# Reading a nanobody interface on a YjgF family protein

An aspartate on a helix of the target, a YjgF family translation initiation inhibitor, stands out: three consecutive CDR2 residues of the starting nanobody hydrogen-bond to it. All structures and binding outcomes here are computed, and none has been tested experimentally.

Target sequence: MTTISTDKAPSAIGPYVQGKVVGNLLFMSGQVPLCPETGEVVGETIEEQTEQVLKNIAAILEAAGTDFDHVVKTTCFLKDMNDFATFNDVYATAFKVDFPARSAVEVARLPRDVKVEIEVIAEIV

Starting nanobody: QLQLVESGGGLVQAGGSMRLSCAASRNIFTYIMGWHRQAPGKQRELVAKIGVGTIDYADSVKGRFTISRDNTKNTVYLQMNSLKVEDTAVYYCAARKYFDKESYWGQGTQVTVSS

Predicted complex (target, then binder):
Amino acid sequence: MTTISTDKAPSAIGPYVQGKVVGNLLFMSGQVPLCPETGEVVGETIEEQTEQVLKNIAAILEAAGTDFDHVVKTTCFLKDMNDFATFNDVYATAFKVDFPARSAVEVARLPRDVKVEIEVIAEIV
Amino acid sequence: QLQLVESGGGLVQAGGSMRLSCAASRNIFTYIMGWHRQAPGKQRELVAKIGVGTIDYADSVKGRFTISRDNTKNTVYLQMNSLKVEDTAVYYCAARKYFDKESYWGQGTQVTVSS
């Protein structure tokens, strides 16, 4: 198994890694809208926070040698399901060809009280 | 690489209707698509945008304009009803993705509303 690490995504600040590779599959830790350099929450709106989450995911995908078009599954955690339509607008723009399989749920609370967290499984080709 | 071509503009009398079309060179489903307009001497302004989940309009056109898209034809439409002289502008189709800096614009189509 290979550990993926990059300083272009928020550092792991607990008992986890940014990503693990088993065979040709990347298992990514859930990404929250933190600035990679400062560790602070970026943005106040669901649009701004989702954009930062997608940037953080992109950095980890790049470090693993893959991209959004090879993402096979996302799990999306939302603080407020009323944000779902707007979340979808931003989320959809990350993909060029096809969408991954997806779960999306409302949760009681997210780390740092953020509005969104996204977990990714991707294929490395 | 995405090419956008607007059509449907022209001259129309106030109170009239017109439909603009924007043909895309490939699949646009994952983009936020929009119509912007620029009147002479003014800044380009958003008229309407459509994502997978939301549709938004400028206050000045709410209730009169309708954006829609046909993903099977890679085409976005702007139906403009109850046109006013102040709607006179060049109308541009745009496609945008949030996290990469790619924005695509058509060359524009002139809409002129006469009284």

Residues are numbered sequentially along each chain, not by an antibody scheme. Every change is in the binder, and each round is compared with the parent sequence, the best design so far.

## Round 1

Q: In CDR1, Phe29 rests on target Phe99, while Thr30 touches target Phe95 and Phe99 and hydrogen-bonds to the Phe95 backbone. What do F29I and T30S do?

A: Predicted binding is improved, and both are kept. Ile29 touches target Val97 and Phe99, Ser30 bonds to the backbone of target Phe95 and Lys96, and binder Asn27 reaches Val97. Smaller side chains may fit this target loop better, though neither change can be credited separately.

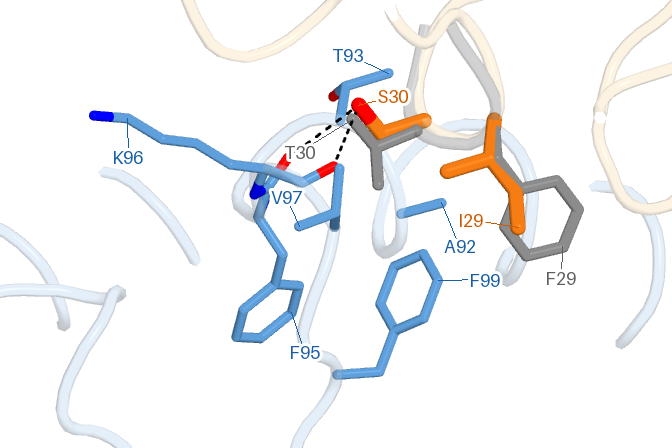
F29I and T30S, old side chains gray and new ones orange, with target Phe95, Lys96, Val97 and Phe99 in blue. Each close-up shows one of several predicted models, with close polar atoms joined by dashes; the text follows the consensus of the predictions, so the two can differ.

## Round 2

Q: Binder Ile29 and Ser30 now hold that loop. How do I29L and S30N compare?

A: The pair underperforms in silico and is dropped. Leu29 and Asn30 keep target Phe99 but lose Val97 and Lys96, respectively, and binder Asn27 and Lys97 lose loop contacts too. The altered shapes probably seat CDR1 less well.

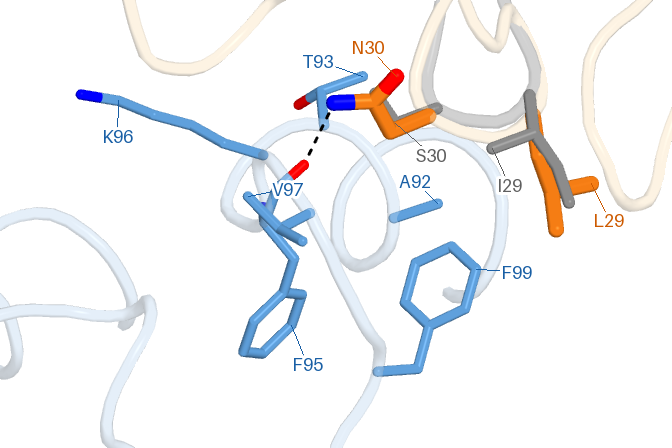
I29L and S30N beside target Phe95, Lys96, Val97 and Phe99.

## Round 3

Q: CDR2 Val52 touches target Asn88 and Ala92, and CDR3 Phe99 nestles among target Leu54, Lys55, Ala58, Phe68 and Ala94. What follows from V52Q and F99V?

A: Predicted binding is sharply reduced, so the parent sequence stays. The variant cannot be placed reliably, perhaps because two nonpolar contacts are weakened at once.

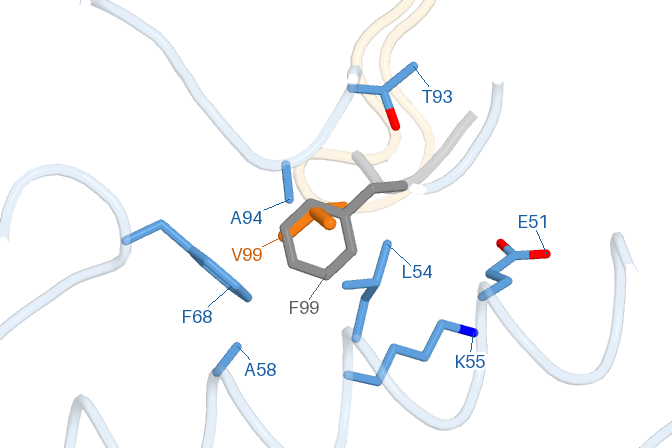
F99V with target Leu54, Lys55, Phe68 and Ala94.

## Round 4

Q: The backbone of CDR2 Gly53 bonds to target Asp89, and CDR3 Tyr98 leans on target Val90. How do G53F and Y98F fare?

A: They are strongly disfavored by the calculation and discarded. No dependable pose emerges. A ring at binder position 53 might crowd the helix, but the two effects are not separated.

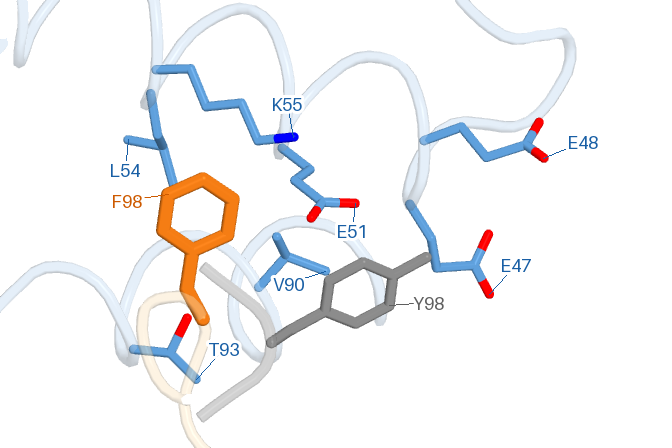
Y98F overlaid on the parent pose, near target Glu51, Leu54 and Val90.

## Round 5

Q: Binder Gly51 only grazes target Asp89, to which Gly53 bonds. What happens with G51Y and G53R?

A: The pair is predicted to diminish binding greatly and is set aside. Its placement is uncertain; two bulky replacements for glycine plausibly distort CDR2.

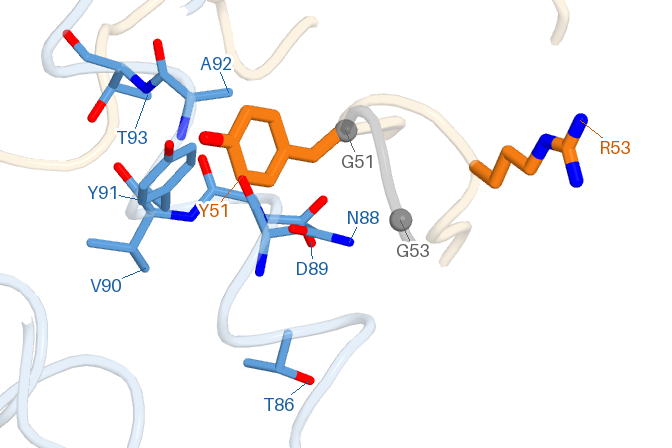
G51Y and G53R overlaid on the parent pose, near target Asn88 and Asp89.

## Round 6

Q: Binder Ser30 bonds to the backbone of target Phe95 and Lys96. What does S30G do?

A: It underperforms badly in silico, and serine stays. There is no trustworthy pose, but glycine lacks the hydroxyl and adds flexibility, either of which could loosen CDR1.

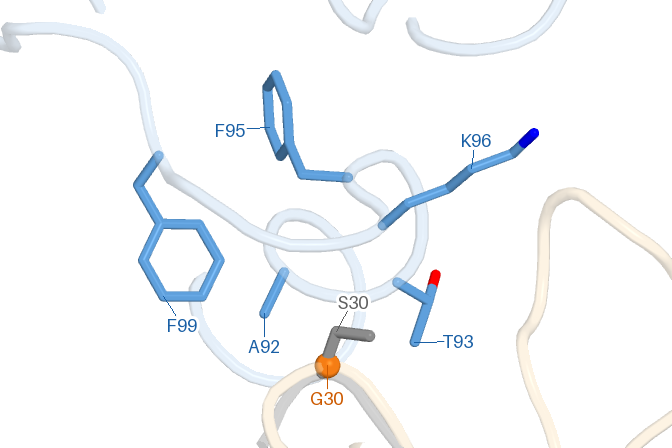
S30G beside target Phe95, Lys96 and Phe99.

## Round 7

Q: Binder Gly53 meets target Asp89 through its backbone. What is the effect of G53S?

A: Predicted binding is essentially unchanged, and the parent sequence stands. Ser53 retains that bond, touches target Ala85 and bonds to target Asn88. Binder Ile29 loses target Phe99, possibly offsetting the gains.

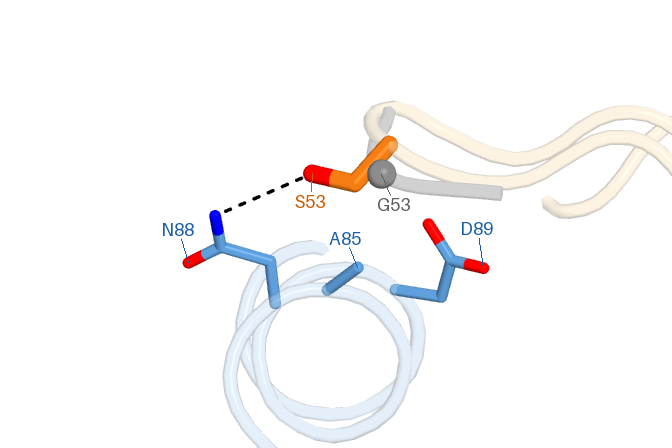
G53S with target Ala85, Asn88 and Asp89.

## Round 8

Q: Binder Ser30 bonds to the target loop, and Tyr98 touches target Val90. How do S30G and Y98H perform?

A: Predicted binding is greatly reduced, and neither is kept. The complex cannot be modelled with confidence. S30G alone behaved likewise, so this says little about histidine.

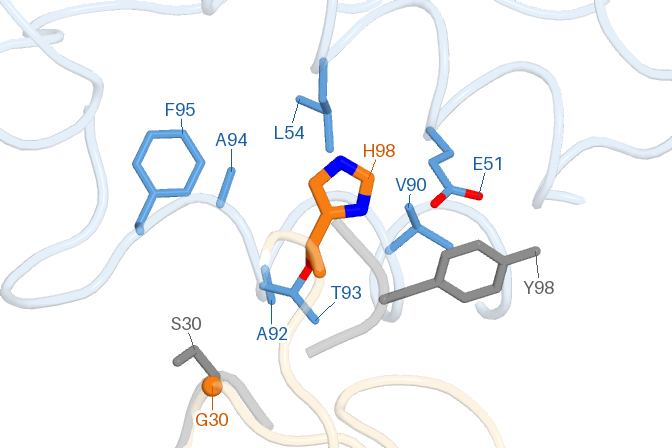
S30G and Y98H near target Val90, Thr93 and Phe95.

## Round 9

Q: Binder Val52 lies against target Asn88 and Ala92, while Thr54 touches target Ala85 and Thr86 and bonds to Asp89. What about V52R and T54M?

A: The calculation heavily disfavors them, and both are dropped. No reliable arrangement is found. Methionine cannot replace threonine's hydroxyl, and arginine may be too long here.

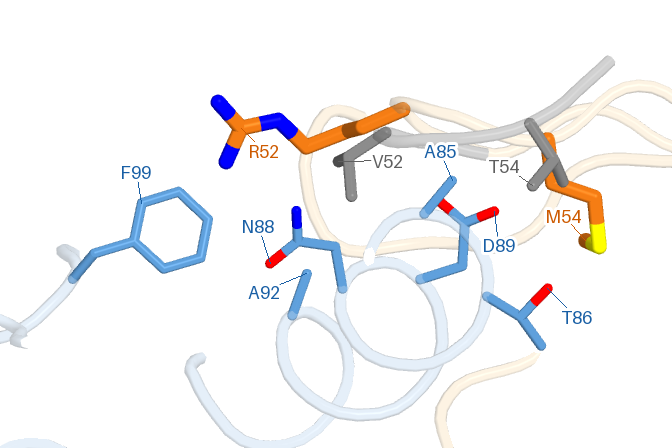
V52R and T54M beside target Ala85, Asn88, Asp89 and Ala92.

## Round 10

Q: Binder Thr54 bonds to target Asp89; CDR3 Lys97 touches target Thr93 and bonds to the Phe95 backbone. What do T54Y and K97N bring?

A: They are predicted to diminish binding severely and are not retained. With the pose unresolved, one can only infer that both hydrogen-bonding sites suffer.

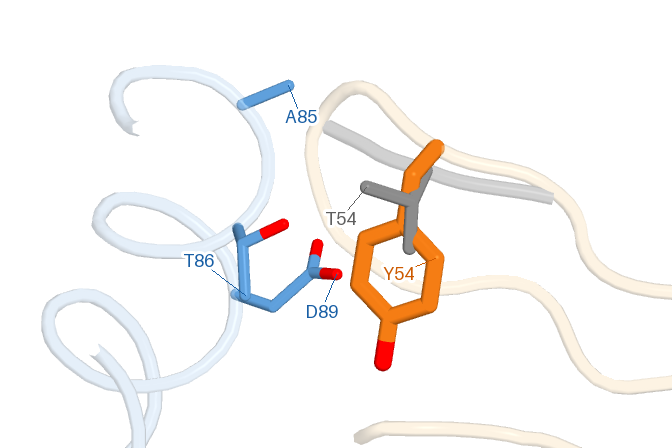
T54Y overlaid on the parent pose, with target Ala85, Thr86 and Asp89.

## Round 11

Q: Binder Gly53 offers its backbone to target Asp89. How does G53P fare?

A: It underperforms by a wide margin in silico and is discarded. No convincing pose results. Proline has no amide hydrogen and restricts the backbone, so it probably breaks this bond.

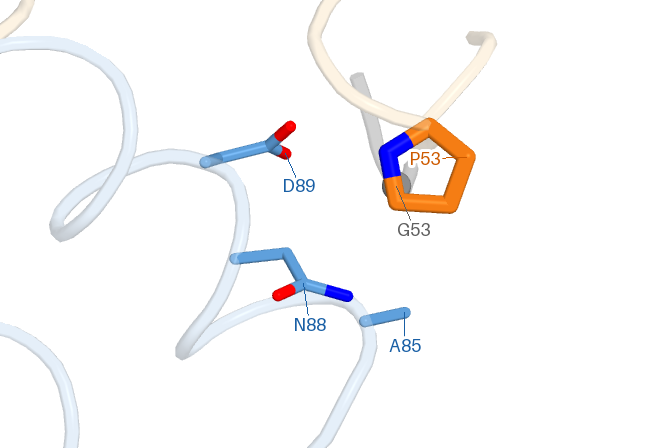
G53P near target Ala85, Asn88 and Asp89.

## Round 12

Q: Binder Gly53 bonds to target Asp89, and CDR3 Arg96 just brushes target Thr93. What comes of G53S with R96Y?

A: This variant outperforms in silico and becomes the parent sequence. Ser53 again adds target Ala85 and Asn88, while Tyr96 hardly reaches Thr93. Since G53S alone was neutral, R96Y seems responsible, alone or together with serine, though its contacts do not show why.

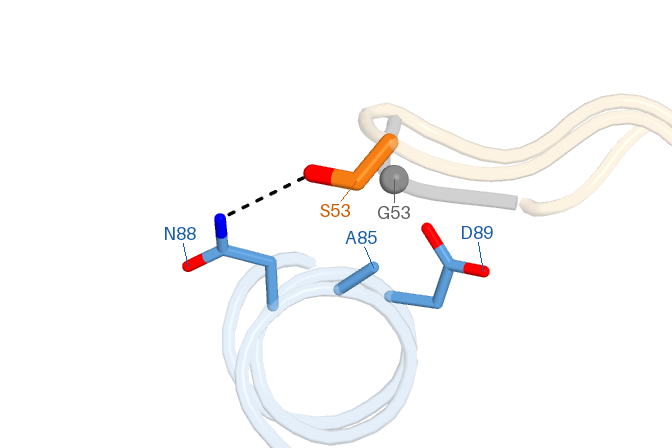
G53S beside target Ala85, Asn88 and Asp89.

## Round 13

Q: Binder Lys97 lies along target Thr93 and bonds to the Phe95 backbone. What does K97H do?

A: Predicted binding is reduced, so lysine stays. His97 bonds to the target Thr93 backbone instead and touches target Lys96, which gains a salt bridge with binder Asp100. However, CDR1 loses target Val97 and the Lys96 backbone, which apparently costs more.

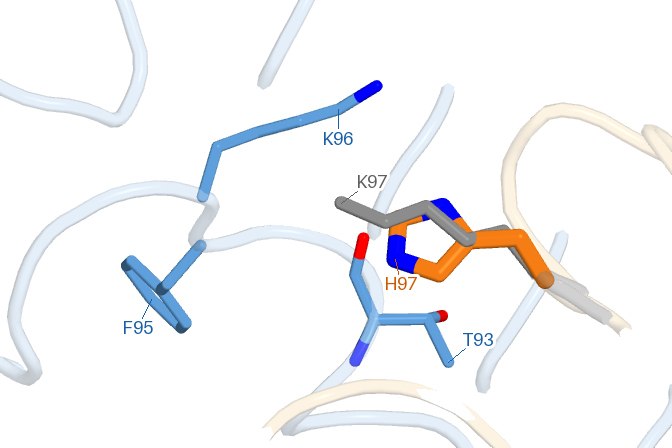
K97H with target Thr93, Phe95 and Lys96.

## Round 14

Q: Binder Thr54 bonds to target Asp89, and Tyr98 contacts target Val90 and Thr93. How do T54Y and Y98H compare?

A: The pair is strongly disfavored by the calculation and left behind. Its pose is undetermined. Losing threonine's bond is a plausible cause, although neither change is tested alone.

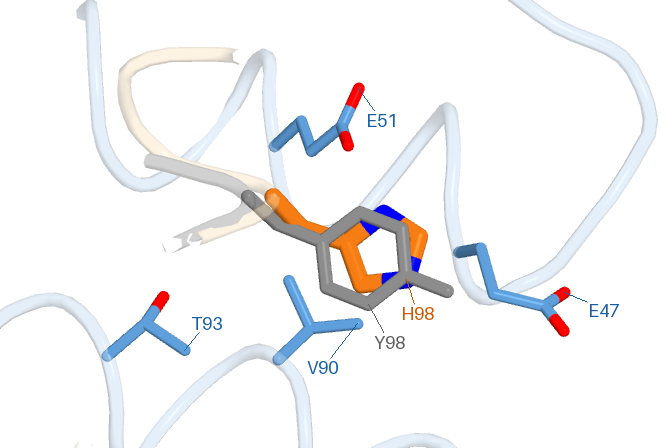
Y98H near target Glu51, Val90 and Thr93.

## Round 15

Q: Binder Tyr98 sits on target Val90, while CDR3 Lys101 forms a salt bridge with target Glu51 but lies near the like-charged Lys55. What follows from Y98F and K101G?

A: They are predicted to boost binding, and both carry forward. Phe98 settles among target Leu54, Lys55, Ala58, Thr93 and Ala94, as binder Phe99 gives up Leu54. Gly101 makes no lasting contact, and binder Tyr96 now bonds to Glu51 and touches Thr93.

Without its hydroxyl, the ring probably suits this largely nonpolar patch, and removing lysine may ease repulsion. Their separate shares are unknown.

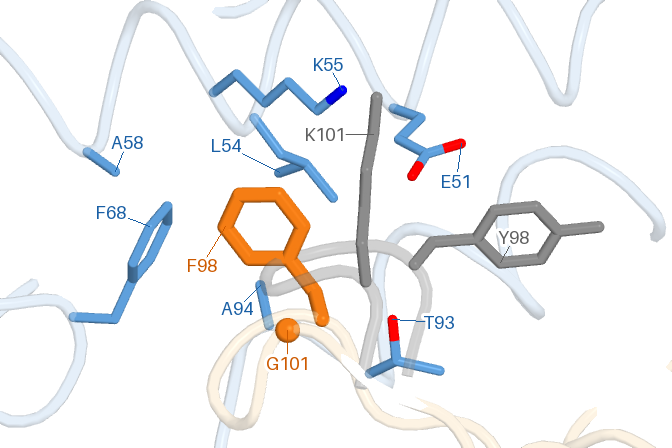
Y98F and K101G, with the earlier binder overlaid on the new pose, near target Glu51, Leu54, Lys55 and Ala58.

## Round 16

Q: Binder Phe99 now touches target Phe68, Ala94 and Phe95. What is the effect of F99H?

A: The change is favored by the calculation and joins the parent sequence. His99 has no persistent target contact, so the contacts do not explain the gain.

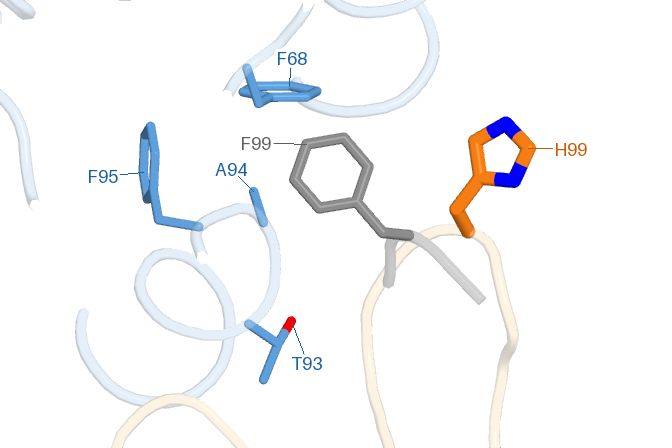
F99H beside target Phe68, Ala94 and Phe95.

## Round 17

Q: Binder Ser30 bonds to the backbone of target Thr93, Phe95 and Lys96, and Phe98 covers the patch around target Leu54. How do S30T and F98S fare?

A: Predicted binding is markedly reduced, and neither is adopted. Thr30 loses the Lys96 bond, and CDR1 lets go of target Val97. Ser98 touches target Glu51 and bonds to Val90 and Thr93, while binder His99 reaches Leu54. These new contacts seem unable to replace the ring and the hold on the loop.

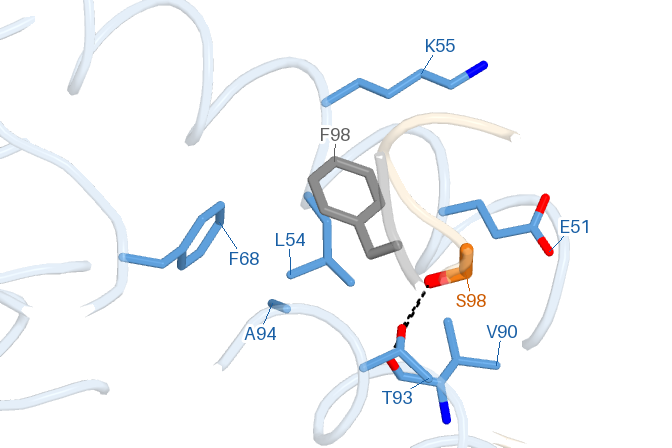
F98S with target Glu51, Leu54, Val90 and Thr93.

## Round 18

Q: Binder Ile29 touches target Val97, and Ser30 bonds to the nearby target backbone. What do I29L and S30D do?

A: They underperform heavily in silico, leaving the parent sequence in place. Both new residues merely skim the target, and binder Asn27 and Lys97 lose contacts, although binder Lys49 and His99 gain polar ones. Aspartate probably fits poorly because it cannot donate side-chain hydrogen bonds to backbone carbonyls.

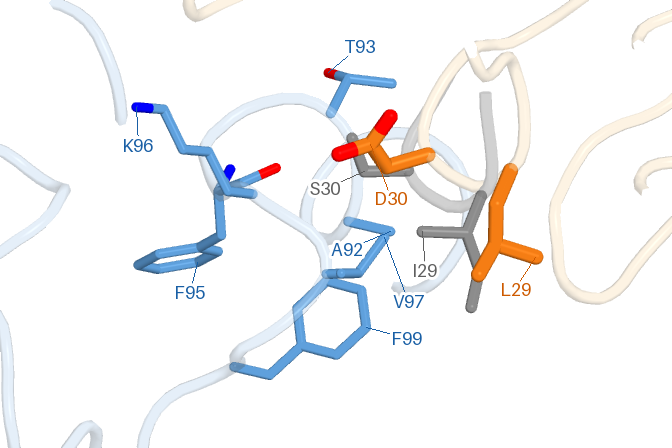
I29L and S30D near target Phe95, Lys96 and Val97.

## What the target asks of a binder

The best design comes from round 16 and far outperforms the start in silico. It carries F29I, T30S, G53S, R96Y, Y98F, F99H and K101G.

Final nanobody: QLQLVESGGGLVQAGGSMRLSCAASRNIISYIMGWHRQAPGKQRELVAKIGVSTIDYADSVKGRFTISRDNTKNTVYLQMNSLKVEDTAVYYCAAYKFHDGESYWGQGTQVTVSS

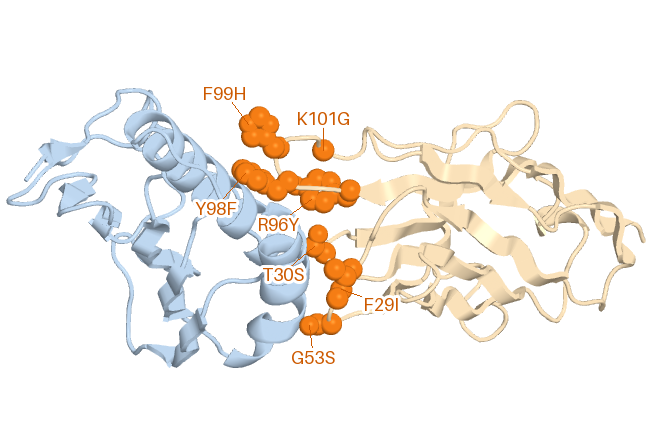
The final complex, target pale blue and binder pale orange, with side chains that differ from the start as orange spheres.

In CDR1, the predictions favor Ser30, a small hydrogen-bond donor facing the target backbone at Phe95 and Lys96, with binder Asn27 and Ile29 against target Val97. In CDR2, they favor compact Val52, Ser53 and Thr54, whose backbones and threonine hydroxyl hold target Asp89; glycine also serves at 53. In CDR3, they favor a nonpolar ring, Phe98, on target Leu54, Ala58, Phe68 and Ala94, supported by binder Tyr96 bonding to target Glu51 and binder Lys97 reaching the target backbone. Binder positions 99 and 101 need no steady contact.

The predictions argue against glycine at binder position 30, proline at 53 and histidine at 97. Bulky CDR2 residues, larger or acidic residues at 30, and serine at 98 also look unfavorable, though that evidence comes only from paired changes.